# A nanobody against the loops of FAM72A

A phenylalanine in a loop of Protein FAM72A offers its backbone for hydrogen bonding, and the starting nanobody answers with the backbone of its CDR3 loop. Charged target side chains lie nearby, while the binder's CDR1, CDR2 and framework cover cysteine-bearing loops. All structures and binding effects described here are inferred by computation rather than measured.

Target sequence: MSKDELHPAFRKKIVYNLDCNACGMTLCRRGMRAFLLSDTKIKLFSTDIPEFGAVEVVPQMFLVEKCACKQQDVACLGCGNVVGYHVALPCRKCLVSCNNGHLWMFESQSVSSIERFDSDDEGFLVWGNLKSVEDDSVFYIEECIR

Starting nanobody: QVQLQESGGGLVQAGGSLRLSCTTSGRTSNIIHLSWFRQAPGEEREFVGAINLDTDKTYYADSVKGRFTISRDNAKNTFYLQMNSLKTEDTAVYYCAAIARDPYDSYIVHLYWGQGTQVTVSS

Structure prediction before any mutation:
Amino acid sequence: MSKDELHPAFRKKIVYNLDCNACGMTLCRRGMRAFLLSDTKIKLFSTDIPEFGAVEVVPQMFLVEKCACKQQDVACLGCGNVVGYHVALPCRKCLVSCNNGHLWMFESQSVSSIERFDSDDEGFLVWGNLKSVEDDSVFYIEECIR
Amino acid sequence: QVQLQESGGGLVQAGGSLRLSCTTSGRTSNIIHLSWFRQAPGEEREFVGAINLDTDKTYYADSVKGRFTISRDNAKNTFYLQMNSLKTEDTAVYYCAAIARDPYDSYIVHLYWGQGTQVTVSS
């Protein structure tokens, strides 16, 4: 499944702002409520893109015991606490599973979540209405003279 | 670019009080988070407290809760740490830090540090 095609089951999910519980640093503005695939009792927030520069990936990789995924801890740069993980090398089984395709996870006890409002609607912003990462960013492209 | 300058450090007796100031300058409108850290000799730099500028919520390390208070004066671009009931273990160089959004890519933030100010608590 491409990153630009969100499975219909996820399009109605609310988009969350996620702040670090310990220091209040904004870690992500594109959070989705999720759970750990290997243990659905463990609740998480997932995202396609965190606030780069606000999080640091700890370079040591760990193999996930119940599957062949390799992951890295993610720390908040505002205070240094570990707040989640990044799936650096997803295994084949996890790649073909029906999921939202997100590789960045925040532990629900490590973050505070706030629903984002949709500026074009009188309700909460949902993933189906969320612009892609490229559309959300301001890019200045030097034009080639040709 | 954001510049930070701490002031207000000094020598104080245990049980006393001190107020640190951090003056911000440059592109201050992009700042989203302001914090204090400290570093004692031979120790790693440790988080003290912070304020989220979007929510105005303050956060404190457990070691300073109830004794230290963060406030700010937006008209003066100044961020304060009021330290009460000081202990000898509070002796450190105190640093202010700012996190600001990149003006061209809002998914990028930058961390800026002040030069530090010494606080010495004598018994």
């Amino acid at each position: 499944m491409s990153k630009d095609e969100l499975h219909p089951a996820f399009r109605k999910k609310i988009v969350y702002n996620l702040d670090c519980n310990a220091c209040g640093m904004t870690l992500c503005r594109r959070g989705m409520r999720a759970f750990l695939l290997s243990d659905t009792k463990i609740k998480l927030f997932s995202t396609d893109i965190p606030e780069f520069g606000a999080v640091e990936v700890v370079p040591q990789m760990f193999l996930v015991e119940k599957c062949a995924c390799k992951q890295q801890d993610v720390a908040c740069l505002g205070c240094g606490n570990v707040v989640g993980y990044h799936v650096a090398l997803p295994c084949r089984k996890c790649l073909v599973s029906c999921n939202n395709g997100h590789l960045w996870m925040f532990e629900s006890q490590s973050v505070s979540s706030i629903e984002r409002f949709d500026s074009d609607d009188e309700g909460f912003l949902v993933w189906g209405n969320l612009k892609s990462v490229e559309d959300d960013s301001v890019f200045y492209i030097e034009e080639c003279i040709r | 670019q954001v510049q930070l300058q701490e002031s207000g450090g000094g020598l104080v007796q245990a049980g006393g009080s001190l107020r640190l100031s951090c003056t911000t300058s440059g592109r201050t409108s992009n700042i989203i988070h302001l914090s204090w850290f400290r570093q004692a000799p031979g120790e790693e730099r440790e988080f003290v407290g912070a304020i989220n500028l979007d929510t105005d919520k303050t956060y404190y390390a457990d070691s300073v809760k109830g004794r230290f208070t963060i406030s700010r004066d937006n008209a003066k671009n100044t961020f304060y740490l009021q330290m009460n009931s000081l202990k000898t273990e509070d002796t450190a160089v105190y640093y202010c830090a700012a996190i600001a959004r990149d003006p061209y890519d809002s998914y990028i933030v930058h961390l800026y540090w002040g030069q530090g100010t010494q606080v010495t608590v004598s018994s």

Numbering runs sequentially along each chain and follows no antibody scheme. Each variant is made from, and compared with, the best design so far, called the parent.

## CDR3 beside the target's Phe52

With Ile108Arg in place, the binder is predicted to bind the target better. Both the old and the new CDR3 side chains only graze the target's Phe52, and binder Ser106 loses a hydrogen bond to target Arg29, so the contacts do not explain the gain. The replacement is carried forward.

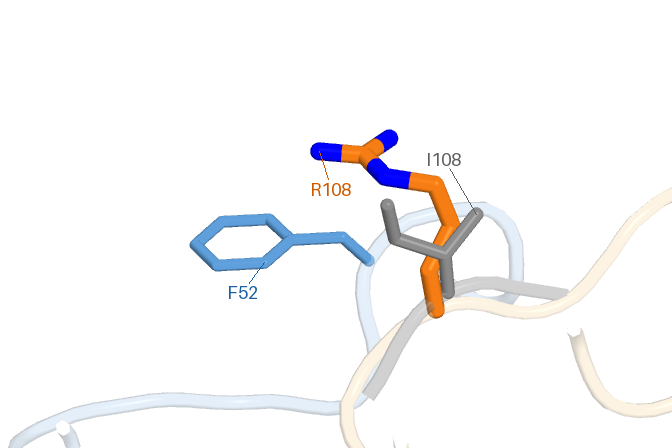
Ile108Arg beside target Phe52, with the old side chain gray, the new one orange and the target blue. The close-ups each come from a single predicted structure, whose polar contacts are dashed; the text follows the consensus of the predictions, so the two can differ.

## CDR2 and the target's Asp19

The Thr55Arg variant, set against the parent, is a stronger binder in the model. Threonine makes no steady contact from this CDR2 position, whereas arginine lies against the target's Asn17 and Ile114 and forms a salt bridge with Asp19. Binder Asn52 also gains a hydrogen bond to target Thr26. Longer reach and complementary charge probably account for the gain, and this variant becomes the parent.

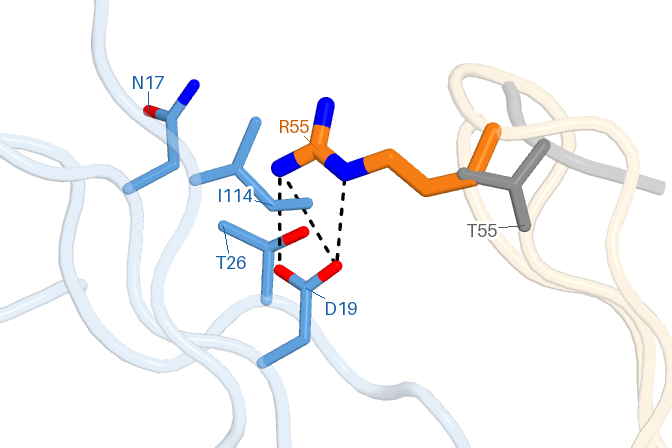
Thr55Arg with target Asn17, Asp19, Thr26 and Ile114.

## CDR3 between the target's Arg29 and Phe52

If Arg101Asp is engineered into CDR3, the target is expected to find the binder an essentially unchanged partner. Arginine sits near the like charge of target Arg29, and aspartate turns that encounter into a salt bridge. However, it also lies near acidic target Glu51, and binder Ser106 loses its backbone hydrogen bond to Arg29, while framework Phe37 gains contact with target Gly78. These effects may cancel, and the parent keeps Arg101.

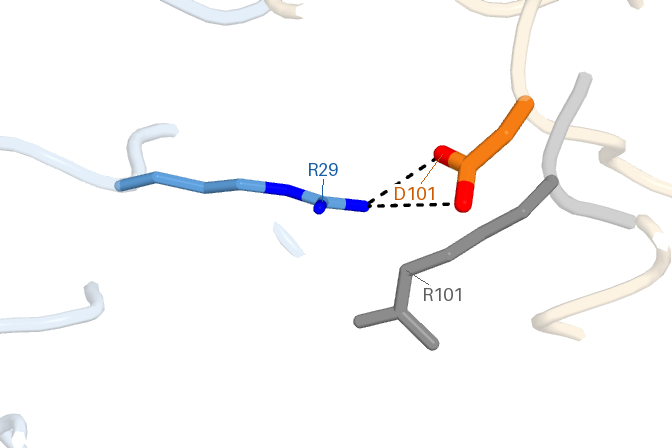
Arg101Asp beside target Arg29.

Arg108Leu is worth a look, because it hardly moves predicted binding. Leucine rests against target Phe52, which arginine only brushes, yet brings no clear benefit. Since a neutral side chain serves about as well, positive charge is unlikely to be essential here. Arg108 stays.

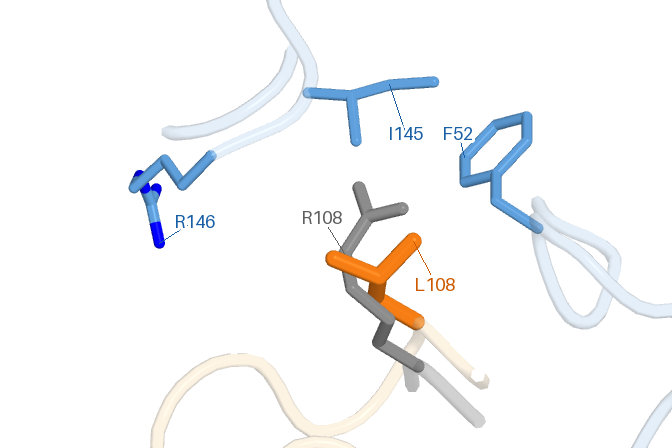
Arg108Leu with target Phe52, Ile145 and Arg146.

With Tyr107Phe, the modelled interaction is largely undisturbed. Removing the hydroxyl costs a hydrogen bond to target Arg30, but the ring still lies against Arg30 and Ile49, adds contact with Val133, and keeps its backbone paired with Phe52. The hydroxyl therefore seems dispensable in this setting. The parent retains tyrosine.

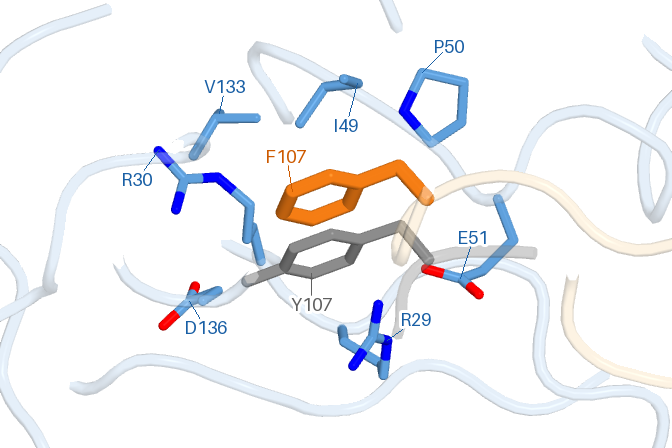
Tyr107Phe among target Arg30, Ile49, Val133 and Asp136.

## CDR2 and CDR3 across the target's Cys23 and Phe52 loops

With Ala50Ile, Tyr59Thr, Arg108Asn and Val109Thr in place, the binder is predicted to bind far worse. In the parent's CDR2, Ala50 skims target Cys23 and Tyr59 covers Asn21 through Gly24. In CDR3, Arg108 grazes target Phe52, while Val109 pairs with its backbone and lies against Gly53 and Ala54. The variant cannot be placed reliably on the target, so its contacts are unknown and no single replacement can be blamed. None is kept.

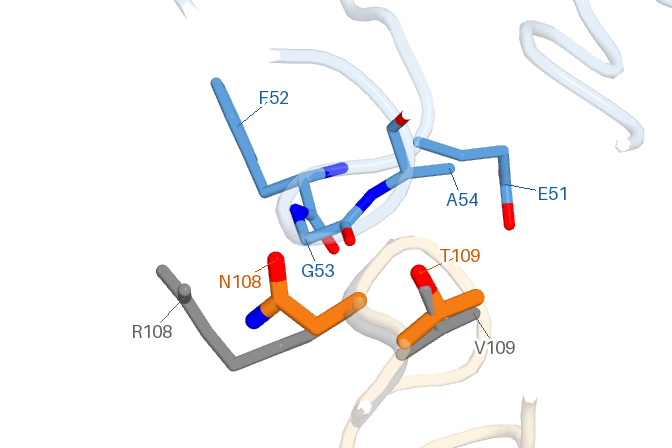
Val109Thr and Arg108Asn laid onto the parent's pose, beside target Glu51, Phe52, Gly53 and Ala54.

The variant combining Asn52Arg, Tyr59Phe, Ser106Asn and Val109His is computed to be a stronger binder than the parent. In CDR2, Arg52 preserves the hydrogen bond to the backbone of target Gly24 and trades the one to Thr26 for a salt bridge with Asp19. Binder Phe59 still covers target Ala22 through Gly24, though no longer Asn21.

In CDR3, Asn106 keeps serine's backbone hydrogen bond to target Arg29, adds hydrogen bonds to Arg29 and Asp136, and touches Phe139. An amide can both donate and accept, which may suit these oppositely charged partners. Binder His109 maintains the backbone pairing with target Phe52, makes a further hydrogen bond to that backbone, and shifts its packing from Gly53 and Ala54 to Glu51 and Gly53.

Elsewhere, binder Ile32 gains contact with target Met25, and binder His33 with target Cys23 and Gly78, while binder Arg55 leaves target Asn17 and Ile114. The credit belongs to the set, and all four replacements enter the parent.

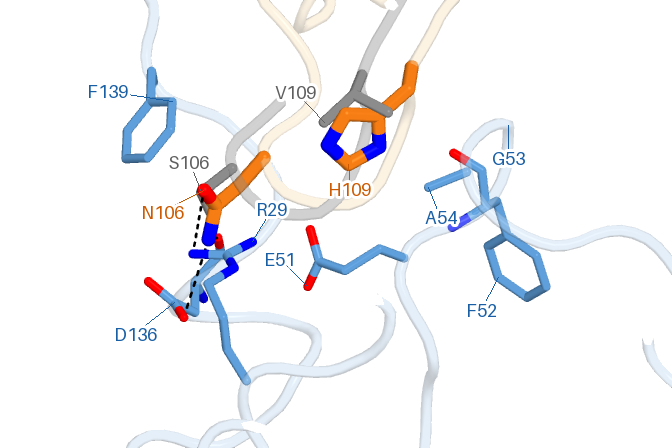
Val109His and Ser106Asn with target Arg29, Glu51, Phe52, Asp136 and Phe139.

## CDR3 around the target's Arg29, Arg30 and Ile49

If Tyr107Lys is introduced, the target is expected to find the binder a looser partner. The parent's tyrosine lies against target Arg30, Ile49 and Asp136, hydrogen bonds to both charged residues, and pairs with the backbone of Phe52. Lysine merely brushes Arg29 and Phe52. A flexible, charged chain apparently cannot fill the ring's place, and tyrosine stays.

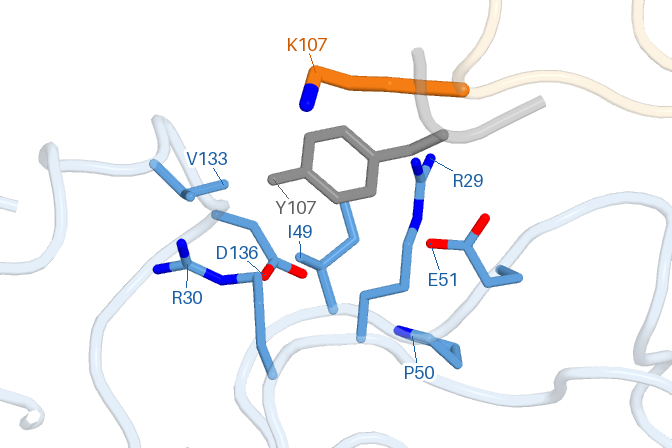
Tyr107Lys among target Arg29, Arg30, Ile49 and Asp136.

The combination of Phe59Tyr, Asn106Gly, Tyr107Gly and His109Arg merits attention, because it impairs predicted binding. Binder Tyr59 covers the same residues as phenylalanine, and Arg109 forms a salt bridge with target Glu51 while reaching Met25 and Ala54. The glycines, however, give up the hydrogen bonds to target Arg29, Arg30 and Asp136, and the pose shifts. Lost side chains and a floppier loop may outweigh the new salt bridge, though their effects cannot be separated. The parent stands.

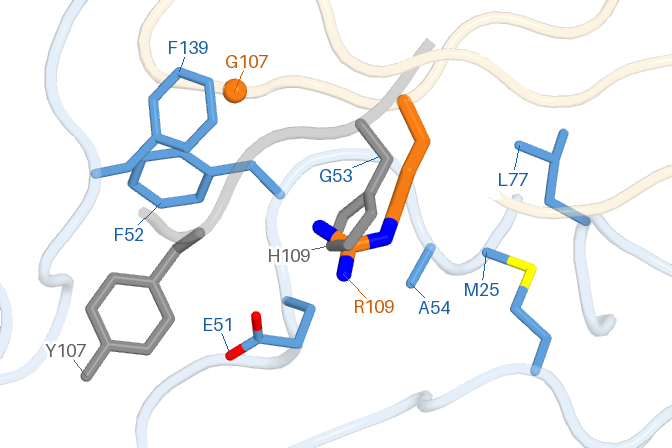
His109Arg and Tyr107Gly with target Met25, Glu51, Phe52 and Phe139.

After Arg101Gln, the computed interaction is much as before. In this parent Arg101 has no lasting contact with the target, and glutamine makes none either, which fits the indifference to charge seen with aspartate. Arginine is retained.

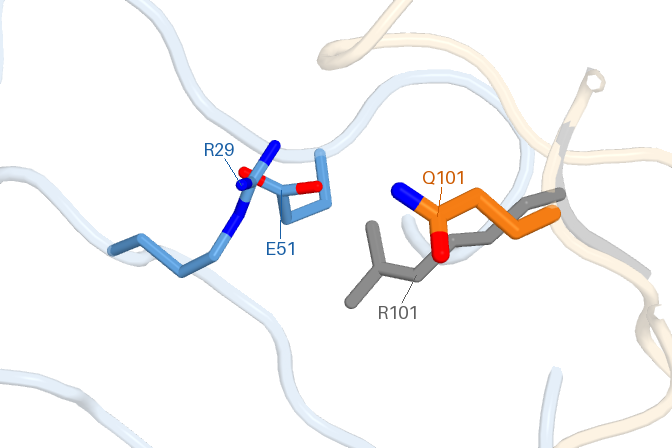
Arg101Gln with target Arg29 and Glu51.

With Tyr107Asp in place, the binder is modelled to bind worse. Aspartate finds a salt bridge with target Arg29, but surrenders the ring's packing and the backbone pairing with Phe52. Binder Tyr104 also loses contact with target Tyr140. A favorable charge pair seems a poor exchange for a seated ring, and the replacement is dropped.

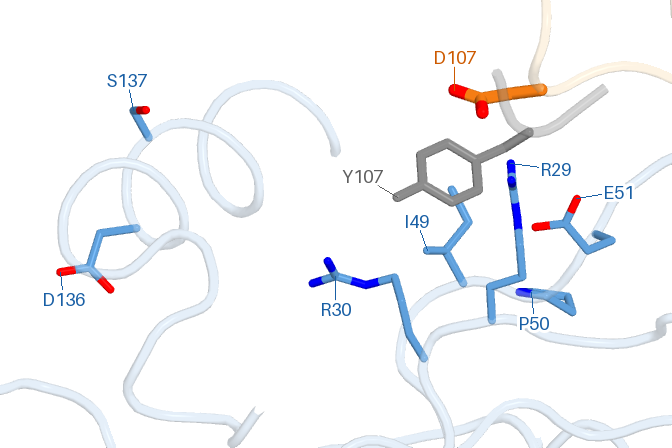
Tyr107Asp among target Arg29, Arg30, Ile49 and Asp136.

The variant carrying Leu34Met, Phe59Tyr, Tyr107Arg and His109Leu, set against the parent, is predicted to be a weaker binder. Position 34 in CDR1 has no steady contact before or after, and position 59 keeps its partners. Arg107 only skims target Phe52, while Leu109 lies against target Gly53 and Ala54 without hydrogen bonding to Phe52. Losing the backbone pairing at both CDR3 positions is a plausible cause, though no replacement is isolated. The parent is unchanged.

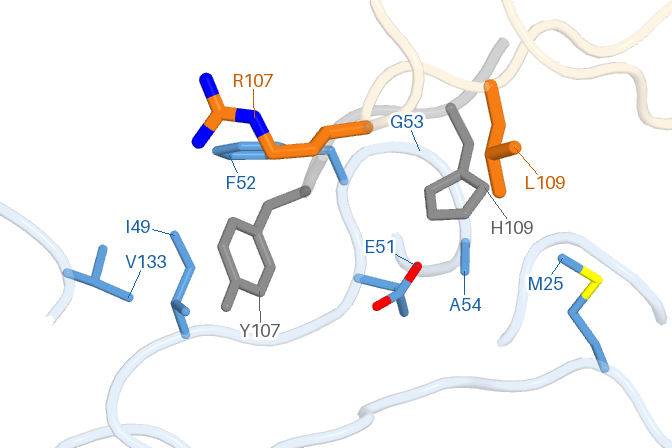
Tyr107Arg and His109Leu with target Ile49, Phe52, Gly53 and Ala54.

If Tyr107Glu is built in, the target is expected to find a looser partner. Glutamate makes only glancing contact with target Glu51 and Phe52. Binder Asn106 loses its backbone hydrogen bond to target Arg29, and binder Tyr104 leaves target Tyr140. Neither charge substitutes for the ring, which may help hold the neighboring loop residues in place. Tyr107 remains.

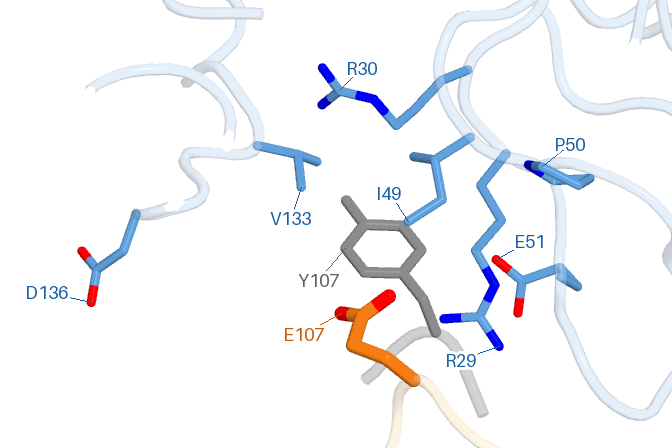
Tyr107Glu among target Arg29, Arg30, Ile49 and Glu51.

## The base of CDR3 and the target's Met25

Ile99Leu is instructive, because it impairs computed binding. Isoleucine touches target Met25 and Leu77, whereas leucine touches Met25 and Ala54. Binder Ile32 and His33 lose contact with target Met25 and Gly78, respectively. New contacts from binder Tyr107 to target Arg29 and from binder His109 to target Glu51 apparently do not compensate. Since the two side chains are isomers, the position of the branch probably matters. Ile99 is kept.

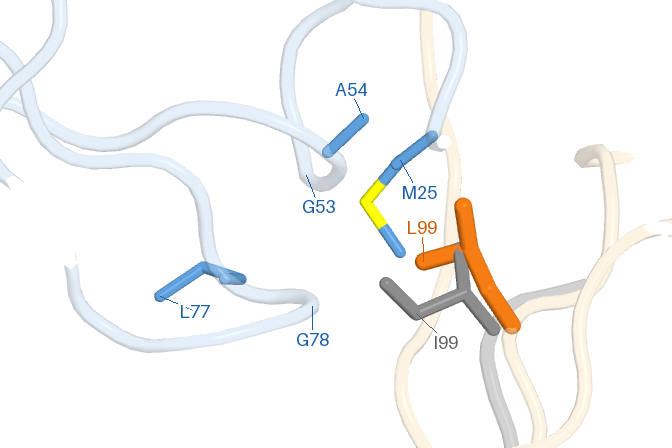
Ile99Leu with target Met25, Ala54, Leu77 and Gly78.

## CDR3 from the target's Asp136 to Phe52

Due to Lys57Arg, Phe59Tyr, Asn106Pro and His109Val together, the predicted interaction is undermined. In CDR2, position 57 remains without steady contact and position 59 keeps its packing. Pro106 retains the backbone hydrogen bond to target Arg29 and touches Asp136, but lacks asparagine's other hydrogen bonds. Val109 still pairs with target Phe52, without histidine's extra bond. The thinner polar network may be responsible, although binder Phe37 and Ile99 also part from target Gly78 and Leu77. The set is discarded.

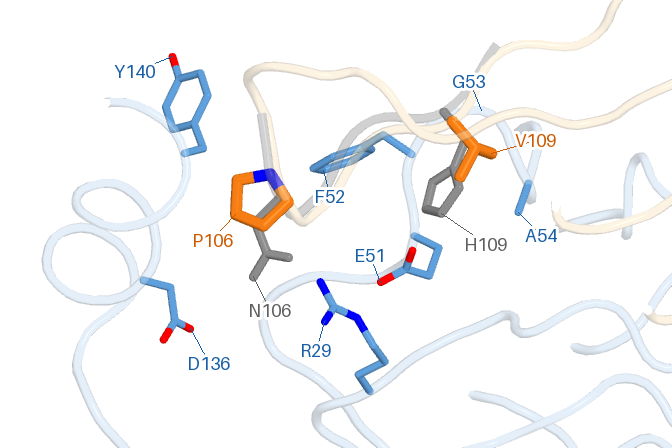
His109Val and Asn106Pro with target Arg29, Glu51, Phe52 and Asp136.

With Ser35Tyr, Phe59Met, Tyr104Gly and Tyr107Leu in place, the binder is predicted to bind far worse. The set removes the rings that meet the target's Cys23 loop, Tyr140, and Arg30 and Ile49. It also adds bulk in CDR1, where serine just reaches target Gly78. No dependable bound arrangement emerges, so lost packing and crowding both remain conjectures. The parent stands.

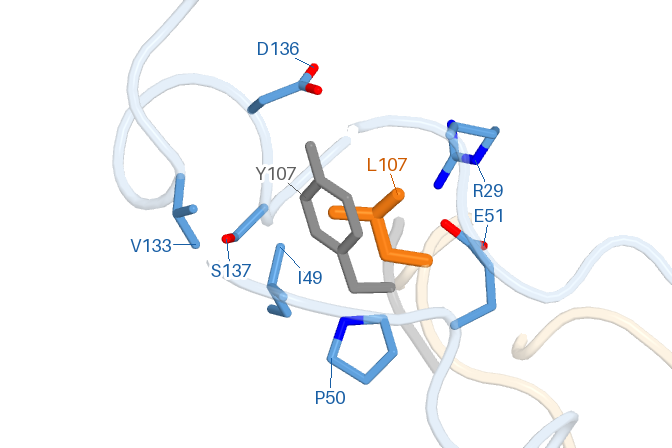
Tyr107Leu laid onto the parent's pose, among target Arg29, Ile49, Val133 and Asp136.

The His109Gln variant, set against the parent, is a weaker binder in the model. Glutamine keeps the packing against target Glu51 and Gly53 and the backbone pairing with Phe52. It hydrogen bonds to Glu51 in place of histidine's extra bond to the Phe52 backbone, and binder Tyr104 loses contact with target Tyr140. The rigid imidazole may present its polar group in a more suitable geometry. Histidine stays.

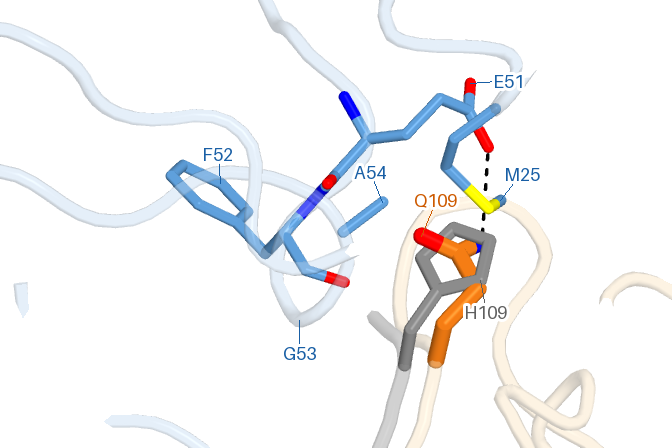
His109Gln with target Met25, Glu51, Phe52 and Gly53.

## CDR1 over the target's Cys23

If His33Phe is engineered into CDR1, the target is expected to find a roughly unchanged partner. Phenylalanine gives up the hydrogen bond to the backbone of target Cys23 but preserves contact with Cys23, Met25 and Gly78. A flat ring appears sufficient here. The parent keeps His33.

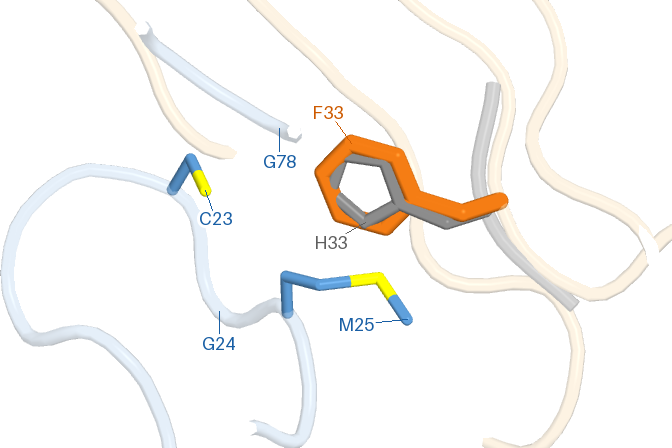
His33Phe with target Cys23, Gly24, Met25 and Gly78.

## The interface as a whole

The best design carries Asn52Arg, Thr55Arg, Tyr59Phe, Ser106Asn, Ile108Arg and Val109His. It is predicted to bind far better than the starting nanobody, and its interface is modelled with confidence.

Final nanobody: QVQLQESGGGLVQAGGSLRLSCTTSGRTSNIIHLSWFRQAPGEEREFVGAIRLDRDKTFYADSVKGRFTISRDNAKNTFYLQMNSLKTEDTAVYYCAAIARDPYDNYRHHLYWGQGTQVTVSS

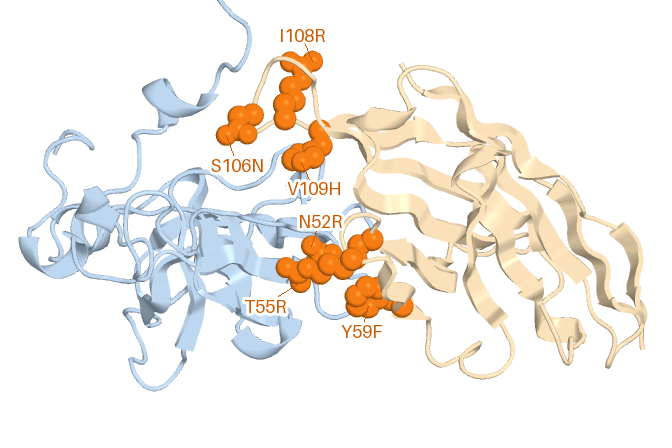
The final complex, with the target pale blue, the binder pale orange and side chains that differ from the start as orange spheres.

The predictions favor a CDR3 that pairs with the backbone of target Phe52 through binder positions 107 and 109. Position 107 does best with an aromatic ring against target Arg30 and Ile49, and its hydroxyl appears optional. Histidine is preferred to glutamine at 109, and isoleucine to leucine at 99. Asparagine at 106 links target Arg29 and Asp136, though its support comes only from combined replacements.

Over the target's Cys23 loop, the favored designs present rings at binder positions 33 and 59, alongside framework Phe37 and Phe47. A CDR2 arginine within reach of target Asp19 also appears useful: Arg55 improves predicted binding as a single replacement, while Arg52 holds that salt bridge in the final design. Binder position 101 tolerates different charges, and 108 accepts arginine or leucine.

The predictions disfavor a charge of either sign at 107, sets of replacements that strip rings from the interface, and new salt bridges obtained at the cost of the backbone pairing with target Phe52.